# Side-chain substitutions in a minibinder for a PhnB-like protein

A phenylalanine on a loop of the target, a PhnB-like domain-containing protein from Bacillota, offered both its ring and its backbone to a binder. The starting design, a three-helix minibinder of 65 residues, met the residue with nonpolar side chains and a hydrogen bond.

Target sequence: MAVDVFINFNGNCREAVEFYAEVFQTEKPQIMFFGDTPPDPEFPIADEAKNLVMYTSLNINGSNVMFSDTFPGMTFTIGNNISLTISSKNIDEIKSLFNKLKEGGTVGMELQETFWSKCYGNVTDKFGIGWQFSYINE

Starting binder sequence: SEEEMKRAVFNKAQELMDFLNSLPDDGENKKRKKQTKAVVVQILKYLIEQGMVDESKELLKEVLQ

Co-folded model of the target and the binder:
Amino acid sequence: MAVDVFINFNGNCREAVEFYAEVFQTEKPQIMFFGDTPPDPEFPIADEAKNLVMYTSLNINGSNVMFSDTFPGMTFTIGNNISLTISSKNIDEIKSLFNKLKEGGTVGMELQETFWSKCYGNVTDKFGIGWQFSYINE
Amino acid sequence: SEEEMKRAVFNKAQELMDFLNSLPDDGENKKRKKQTKAVVVQILKYLIEQGMVDESKELLKEVLQ
Repeated sequence: MAVDVFINFNGNCREAVEFYAEVFQTEKPQIMFFGDTPPDPEFPIADEAKNLVMYTSLNINGSNVMFSDTFPGMTFTIGNNISLTISSKNIDEIKSLFNKLKEGGTVGMELQETFWSKCYGNVTDKFGIGWQFSYINE
Repeated sequence: SEEEMKRAVFNKAQELMDFLNSLPDDGENKKRKKQTKAVVVQILKYLIEQGMVDESKELLKEVLQ
């Protein structure tokens, strides 16, 4: 039994997942779309839903992260009270990932020394996902 | 894993079933209810084909009433 991360998007999940796969150099995601189910003439799926992501996942730095799109008409709200944290012994890796994730996003704190870490920063990426980066000694 | 994927897909069908049942039964919501029902039915038929038979058939009966 484990706690897993599941992230919902509002129609742009495929774009977001492809971005994270490139940033974190993951395996190519296997994306299941709502339109991938067998067609049924009695129950046709609307075109606006066919290309929405029903489910996919990525292994990001050893963690399984799951993704889907919110179905049309359901409530969707981007919050700011949860962030994904990347801890690394490699400051150059932190700098590289931070710079990639901030593209089109909003930097909360530029990478800087703090009293608890030689390199810390946080960013909300262009999809509204919060990330924290922290150098750790070992 | 394949089991993790099937469980996530089934949970999505239940979520959509709850959404379907939350929509008022009126003309404004008629299209959304039809679209949502269609996706639930197709997900559950897919899951039956993938071997998740008992749970999926039970929910499918509920959505088809």

Every structure and binding outcome here came from computation rather than measurement. Each trial made substitutions in the best binder so far, called the baseline.

## Trial 1: p.Phe19Asp

When p.Phe19Asp was introduced, the prediction was looser binding. On binder helix 1, Phe19 had rested against the target's Phe71, Gly73 and Met74, whereas aspartate reached only Met74. A short, charged group was probably a poor cover for this largely nonpolar loop. The starting design remained the baseline.

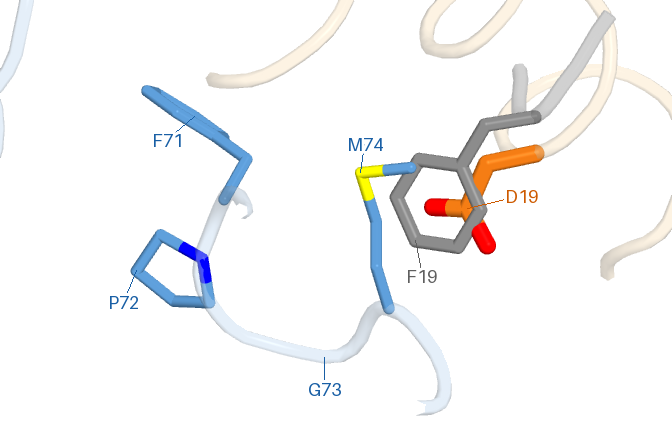
The p.Phe19Asp substitution, with the old side chain gray, the new one orange, and target Phe71, Pro72, Gly73 and Met74 blue. In every panel, a dashed line is a polar contact in that particular model; some don't hold up in repeat predictions, and the text doesn't count them.

## Trial 2: p.Val39Leu

The sequence containing p.Val39Leu was predicted to bind about as tightly as the baseline. On helix 2, leucine touched the same target residues as valine: Phe34, Ile45 and Phe71. This hydrophobic patch seemed to accept the extra carbon without rewarding it, and valine stayed.

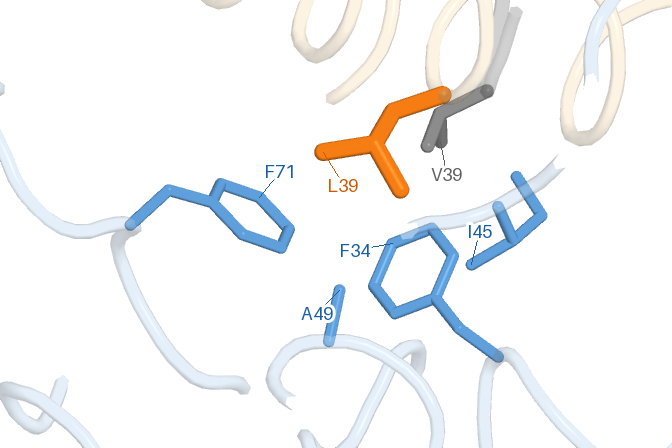
The p.Val39Leu substitution among target Phe34, Ile45, Ala49 and Phe71.

## Trial 3: p.Thr36Ile

After p.Thr36Ile, the binder was expected to bind much as before. Both side chains leaned from helix 2 onto target Phe71, so trading a hydroxyl for more hydrocarbon brought no new partner. Threonine was retained.

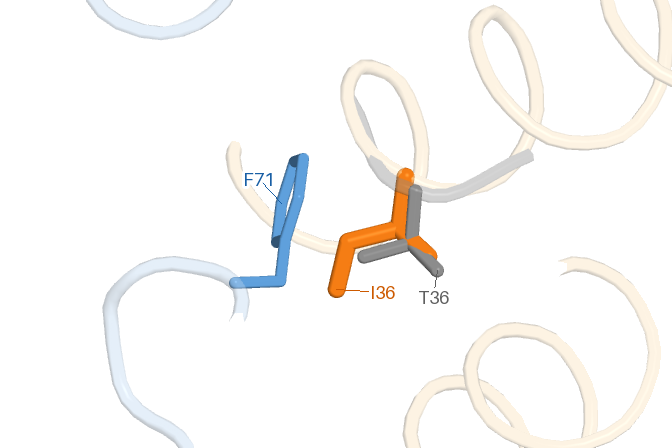
The p.Thr36Ile substitution beside target Phe71.

## Trial 4: p.Gln42Arg

With p.Gln42Arg, predicted binding improved. On helix 2, Gln42 had hydrogen-bonded to target Thr37 and the backbone of target Phe43. Arginine preserved those bonds and added others to the backbone of Thr37 and Pro38 in the same loop.

Its broad guanidinium group can donate hydrogen bonds in several directions, which probably suited the loop's carbonyl oxygens. This design became the baseline.

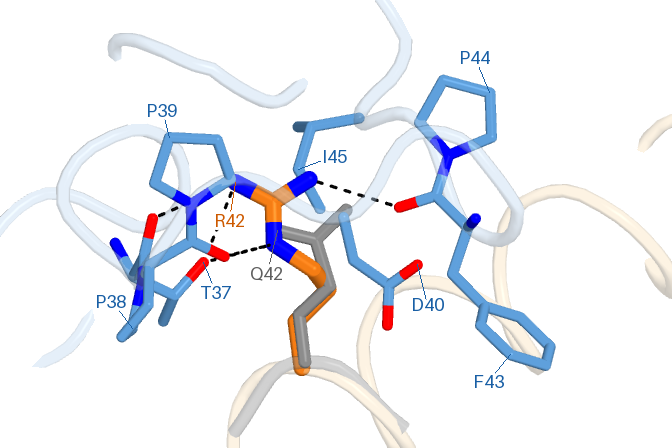
The p.Gln42Arg substitution at the target loop containing Thr37, Pro38, Phe43 and Ile45.

## Trial 5: p.Met5Glu/p.Glu15Arg

Introducing p.Met5Glu/p.Glu15Arg gave looser modelled binding. On helix 1, Met5 had lain against target Met32 and Tyr55, but glutamate kept only Tyr55. Farther along, binder Arg15 scarcely reached target Met74, which Glu15 had touched. Either loss of packing could have been responsible, and neither substitution was kept.

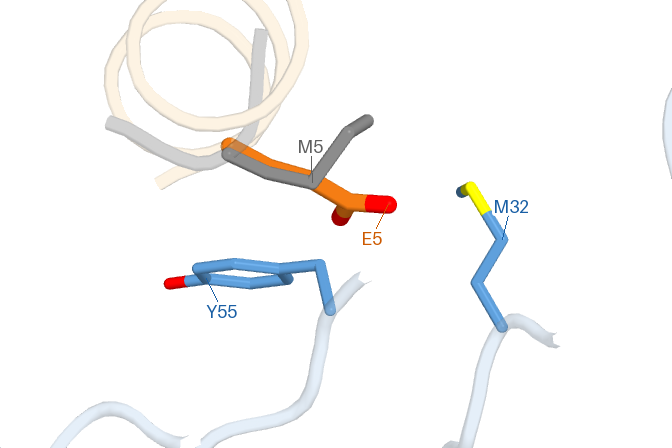
The p.Met5Glu substitution near target Met32 and Tyr55.

## Trial 6: p.Arg42Lys

The sequence containing p.Arg42Lys was predicted to bind far more loosely. Lysine still hydrogen-bonded to target Thr37 and the Pro38 backbone, but lost the backbone bonds to Thr37 and Phe43, along with packing against Pro39 and Phe43. Since both side chains are positive, arginine's shape and array of donors apparently mattered more than charge alone. Arg42 stayed in the binder.

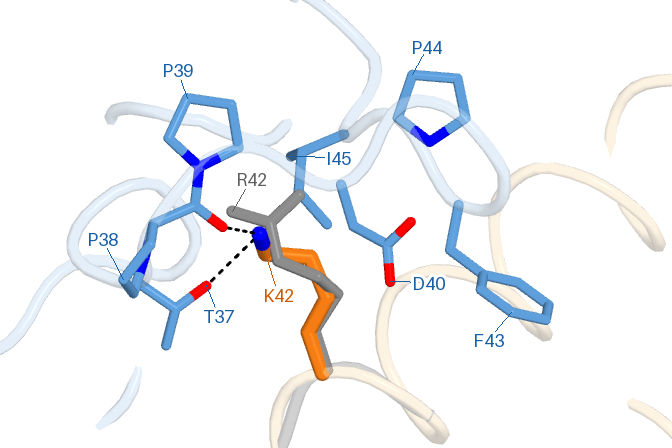
The p.Arg42Lys substitution beside target Thr37, Pro38, Pro39 and Phe43.

## Trial 7: p.Val9Ile/p.Val39Ala

After p.Val9Ile/p.Val39Ala, the binder was expected to bind more tightly. On helix 1, Ile9 met the same target strand residues as valine, Met54 and Tyr55. Binder Ala39 withdrew from target Phe34 and Ile45 while keeping Phe71.

Growing one side chain and shrinking another may have seated the helices better, but the contacts did not explain the gain, and neither substitution could be credited alone. Both joined Arg42 in the new baseline.

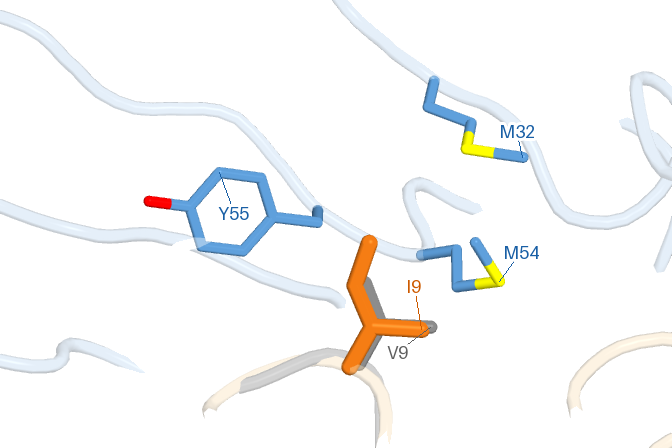
The p.Val9Ile substitution near target Met32, Met54 and Tyr55.

## Trial 8: p.Glu15Asp/p.Phe19Tyr

As for p.Glu15Asp/p.Phe19Tyr, computed binding was essentially unaffected. Tyrosine kept the ring's contacts with target Gly73 and Met74 and added a hydrogen bond to the Gly73 backbone, while the shorter aspartate only grazed Met74. The pair was not carried forward.

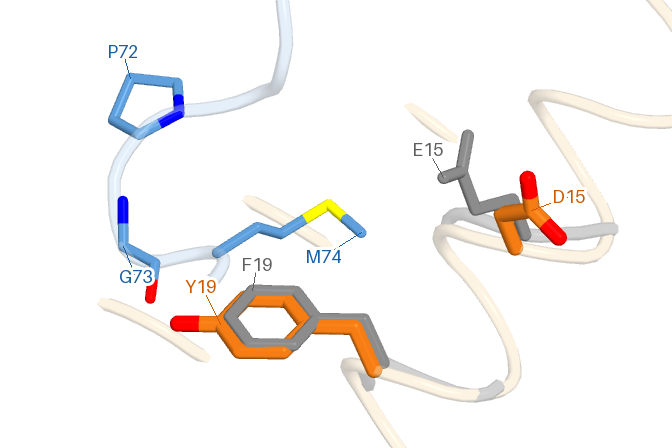
The p.Glu15Asp/p.Phe19Tyr substitutions beside target Pro72, Gly73 and Met74.

## Trial 9: p.Glu3Gln

When p.Glu3Gln was introduced, predicted binding held steady. Near the start of helix 1, neither side chain made lasting contact with the target, which plausibly made the charge unimportant. The baseline stood.

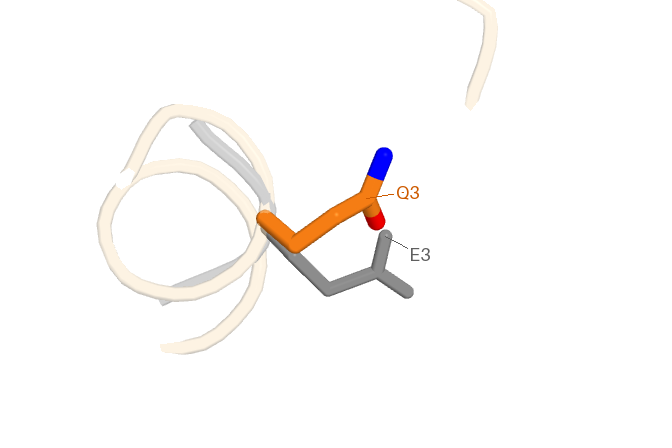
The p.Glu3Gln substitution, with no target residue near enough to draw.

## Trial 10: p.Phe19Tyr

The sequence containing p.Phe19Tyr alone bound with about the same modelled tightness. The hydrogen bond to the backbone of target Gly73 appeared again, but perhaps only repaid the cost of taking the hydroxyl out of water. Phenylalanine stayed.

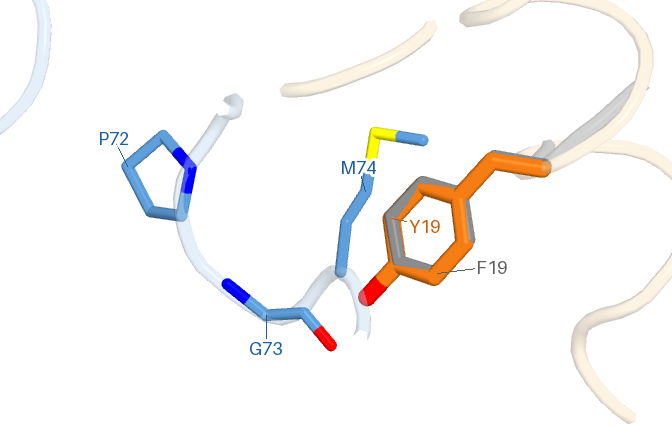
The p.Phe19Tyr substitution beside target Pro72, Gly73 and Met74.

## Trial 11: p.Phe19Leu

After p.Phe19Leu, the binder was expected to bind more loosely. Leucine still touched target Gly73 and Met74, so its partners alone did not explain the drop. Taken with the aspartate and tyrosine results, this suggested that a flat aromatic face fitted the loop best. Leucine was set aside.

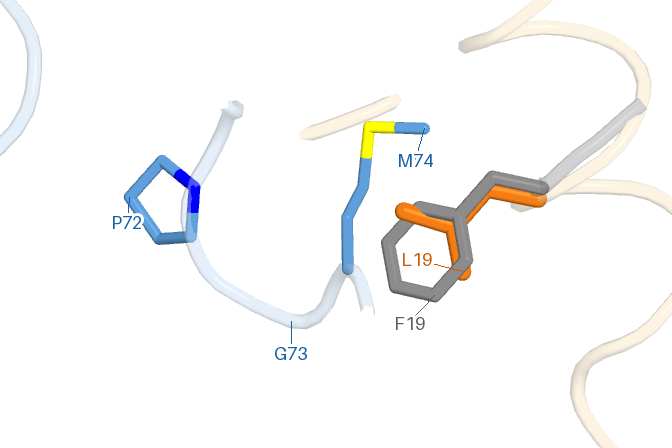
The p.Phe19Leu substitution beside target Pro72, Gly73 and Met74.

## Trial 12: p.Gln35Asn/p.Tyr46Trp

With p.Gln35Asn/p.Tyr46Trp, predicted binding was largely unchanged. On helix 2, the shorter amide still reached target Ala46, and tryptophan covered target Met32 and Pro38 as tyrosine had. Each seemed to do its predecessor's job, and the baseline remained.

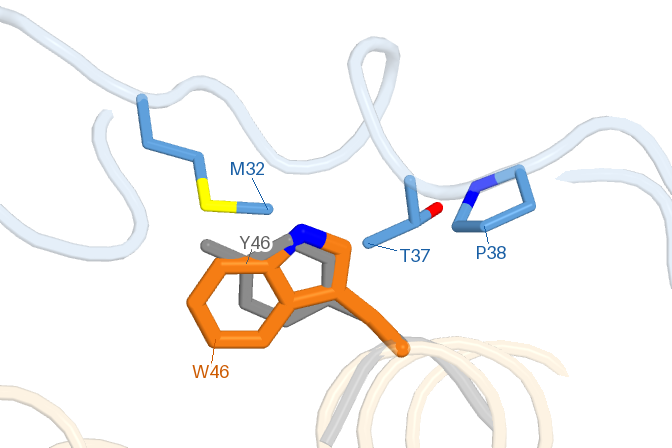
The p.Tyr46Trp substitution near target Met32, Thr37 and Pro38.

## Trial 13: p.Phe19Leu/p.Ala39Leu

Introducing p.Phe19Leu/p.Ala39Leu gave looser computed binding. Binder Leu39 regained target Phe34 and Ile45, while binder Leu19 lost target Gly73 and held only Met74. Because p.Phe19Leu had been unfavorable alone, it may have accounted for the decline. The added packing at position 39 did not rescue it, and both were dropped.

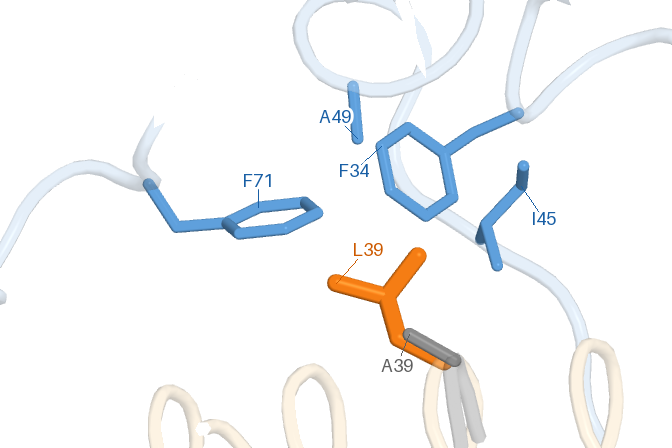
The p.Ala39Leu substitution among target Phe34, Ile45, Ala49 and Phe71.

## Trial 14: p.Ala8Trp/p.Tyr46Val

The sequence containing p.Ala8Trp/p.Tyr46Val was predicted to bind more loosely. On helix 1, tryptophan extended alanine's contact with target Tyr55 to Phe6 and Met66. Binder Val46 kept target Pro38 but exchanged Met32 for Thr37. The indole may have crowded the strands, or the lost tyrosine ring may have mattered; the trial could not separate these possibilities. Neither substitution was kept.

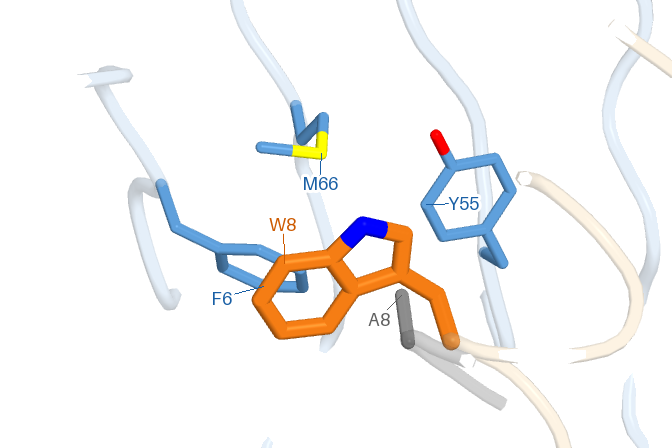
The p.Ala8Trp substitution near target Phe6, Tyr55 and Met66.

## Trial 15: p.Arg32Gln

After p.Arg32Gln, the binder was expected to bind about as before. On helix 2, glutamine kept arginine's hydrogen bond to the backbone of target Pro72, but gave up its salt bridge to Glu48 and its packing against Pro72 and Gly73. That salt bridge apparently contributed little, as is common where water competes for charges. The baseline was unchanged.

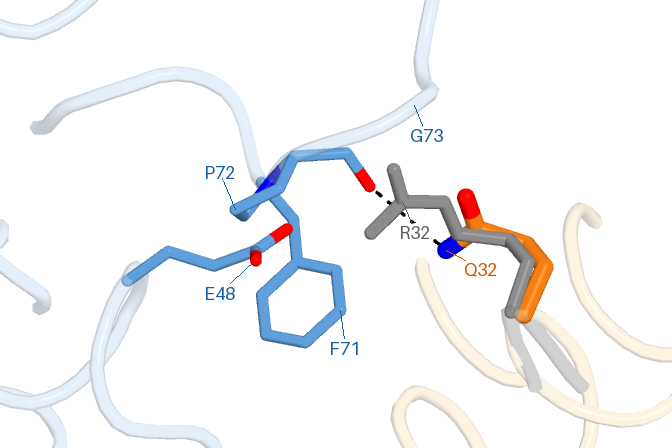
The p.Arg32Gln substitution near target Glu48, Phe71, Pro72 and Gly73.

## Trial 16: p.Glu4Gln/p.Arg32Phe

In the case of p.Glu4Gln/p.Arg32Phe, modelled binding stayed about level. On helix 1, Gln4 removed a negative charge beside target Asp4, hydrogen-bonded to Asp4 and Asn64, and touched Met66. Binder Phe32 lay against target Pro72 and Gly73 without arginine's polar bonds. The effects may have cancelled or both been small, and the pair was not adopted.

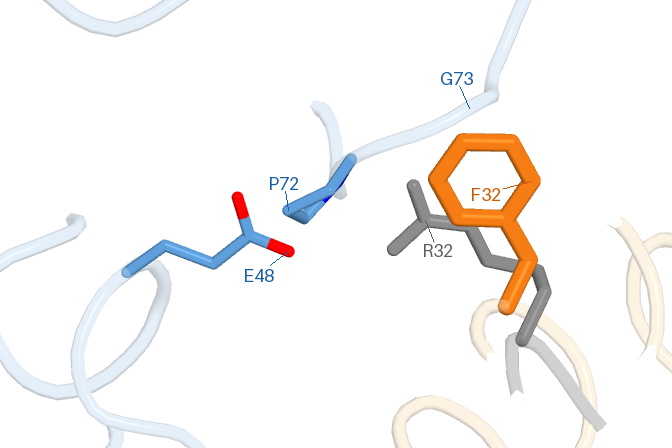
The p.Arg32Phe substitution near target Glu48, Pro72 and Gly73.

## Trial 17: p.Lys12Thr

When p.Lys12Thr was introduced, the prediction was steady binding. Lysine had reached from helix 1 to hydrogen-bond with target Ser68 and the Asp69 backbone, while threonine instead touched target Phe34. The new packing may have offset the lost bonds. Lysine stayed.

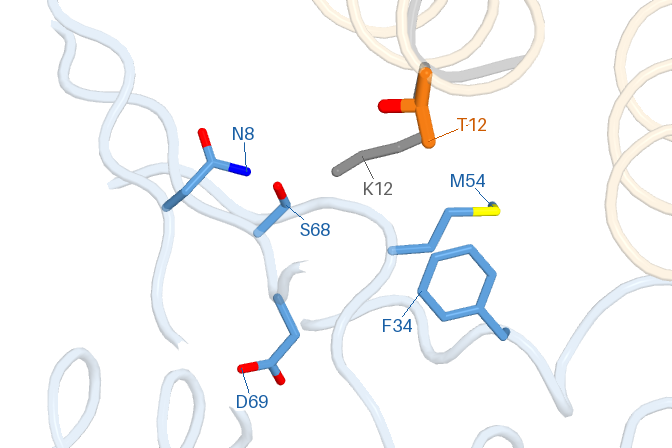
The p.Lys12Thr substitution among target Asn8, Phe34, Met54, Ser68 and Asp69.

## The resulting design

The best design came from trial 7 and carried p.Val9Ile/p.Val39Ala/p.Gln42Arg. It was predicted to bind far better than the start, with a confidently modelled interface.

Final binder sequence: SEEEMKRAIFNKAQELMDFLNSLPDDGENKKRKKQTKAAVVRILKYLIEQGMVDESKELLKEVLQ

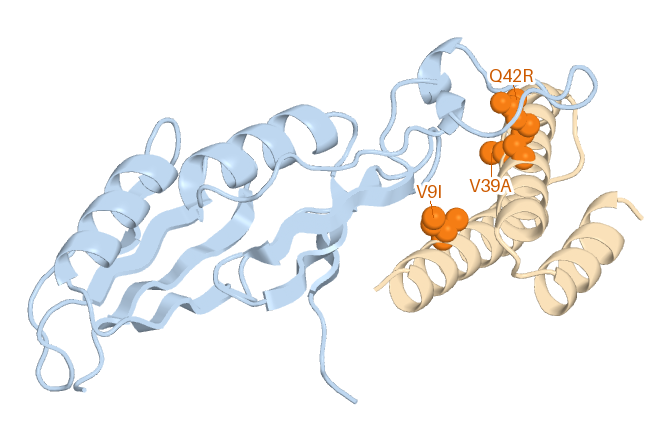
The whole final complex, with the target pale blue, the binder pale orange, and side chains that differ from the start as orange spheres.

## What this target wanted from a binder

The predictions most clearly favored arginine at binder position 42, bonding to the backbone of target Thr37, Pro38 and Phe43. They also favored phenylalanine or tyrosine at position 19, against target Gly73 and Met74. Binder Ile9 and Ala39 were favored as a pair, the former on target Met54 and Tyr55 and the latter on Phe71.

Binder positions 3, 12, 32 and 36 tolerated the replacements tried, and an extra hydrogen bond or salt bridge did not guarantee better predicted binding.

The predictions argued against lysine at binder position 42 and against aspartate or leucine at 19. They also disfavored p.Met5Glu/p.Glu15Arg and p.Ala8Trp/p.Tyr46Val, although those warnings applied only to the pairs as tested.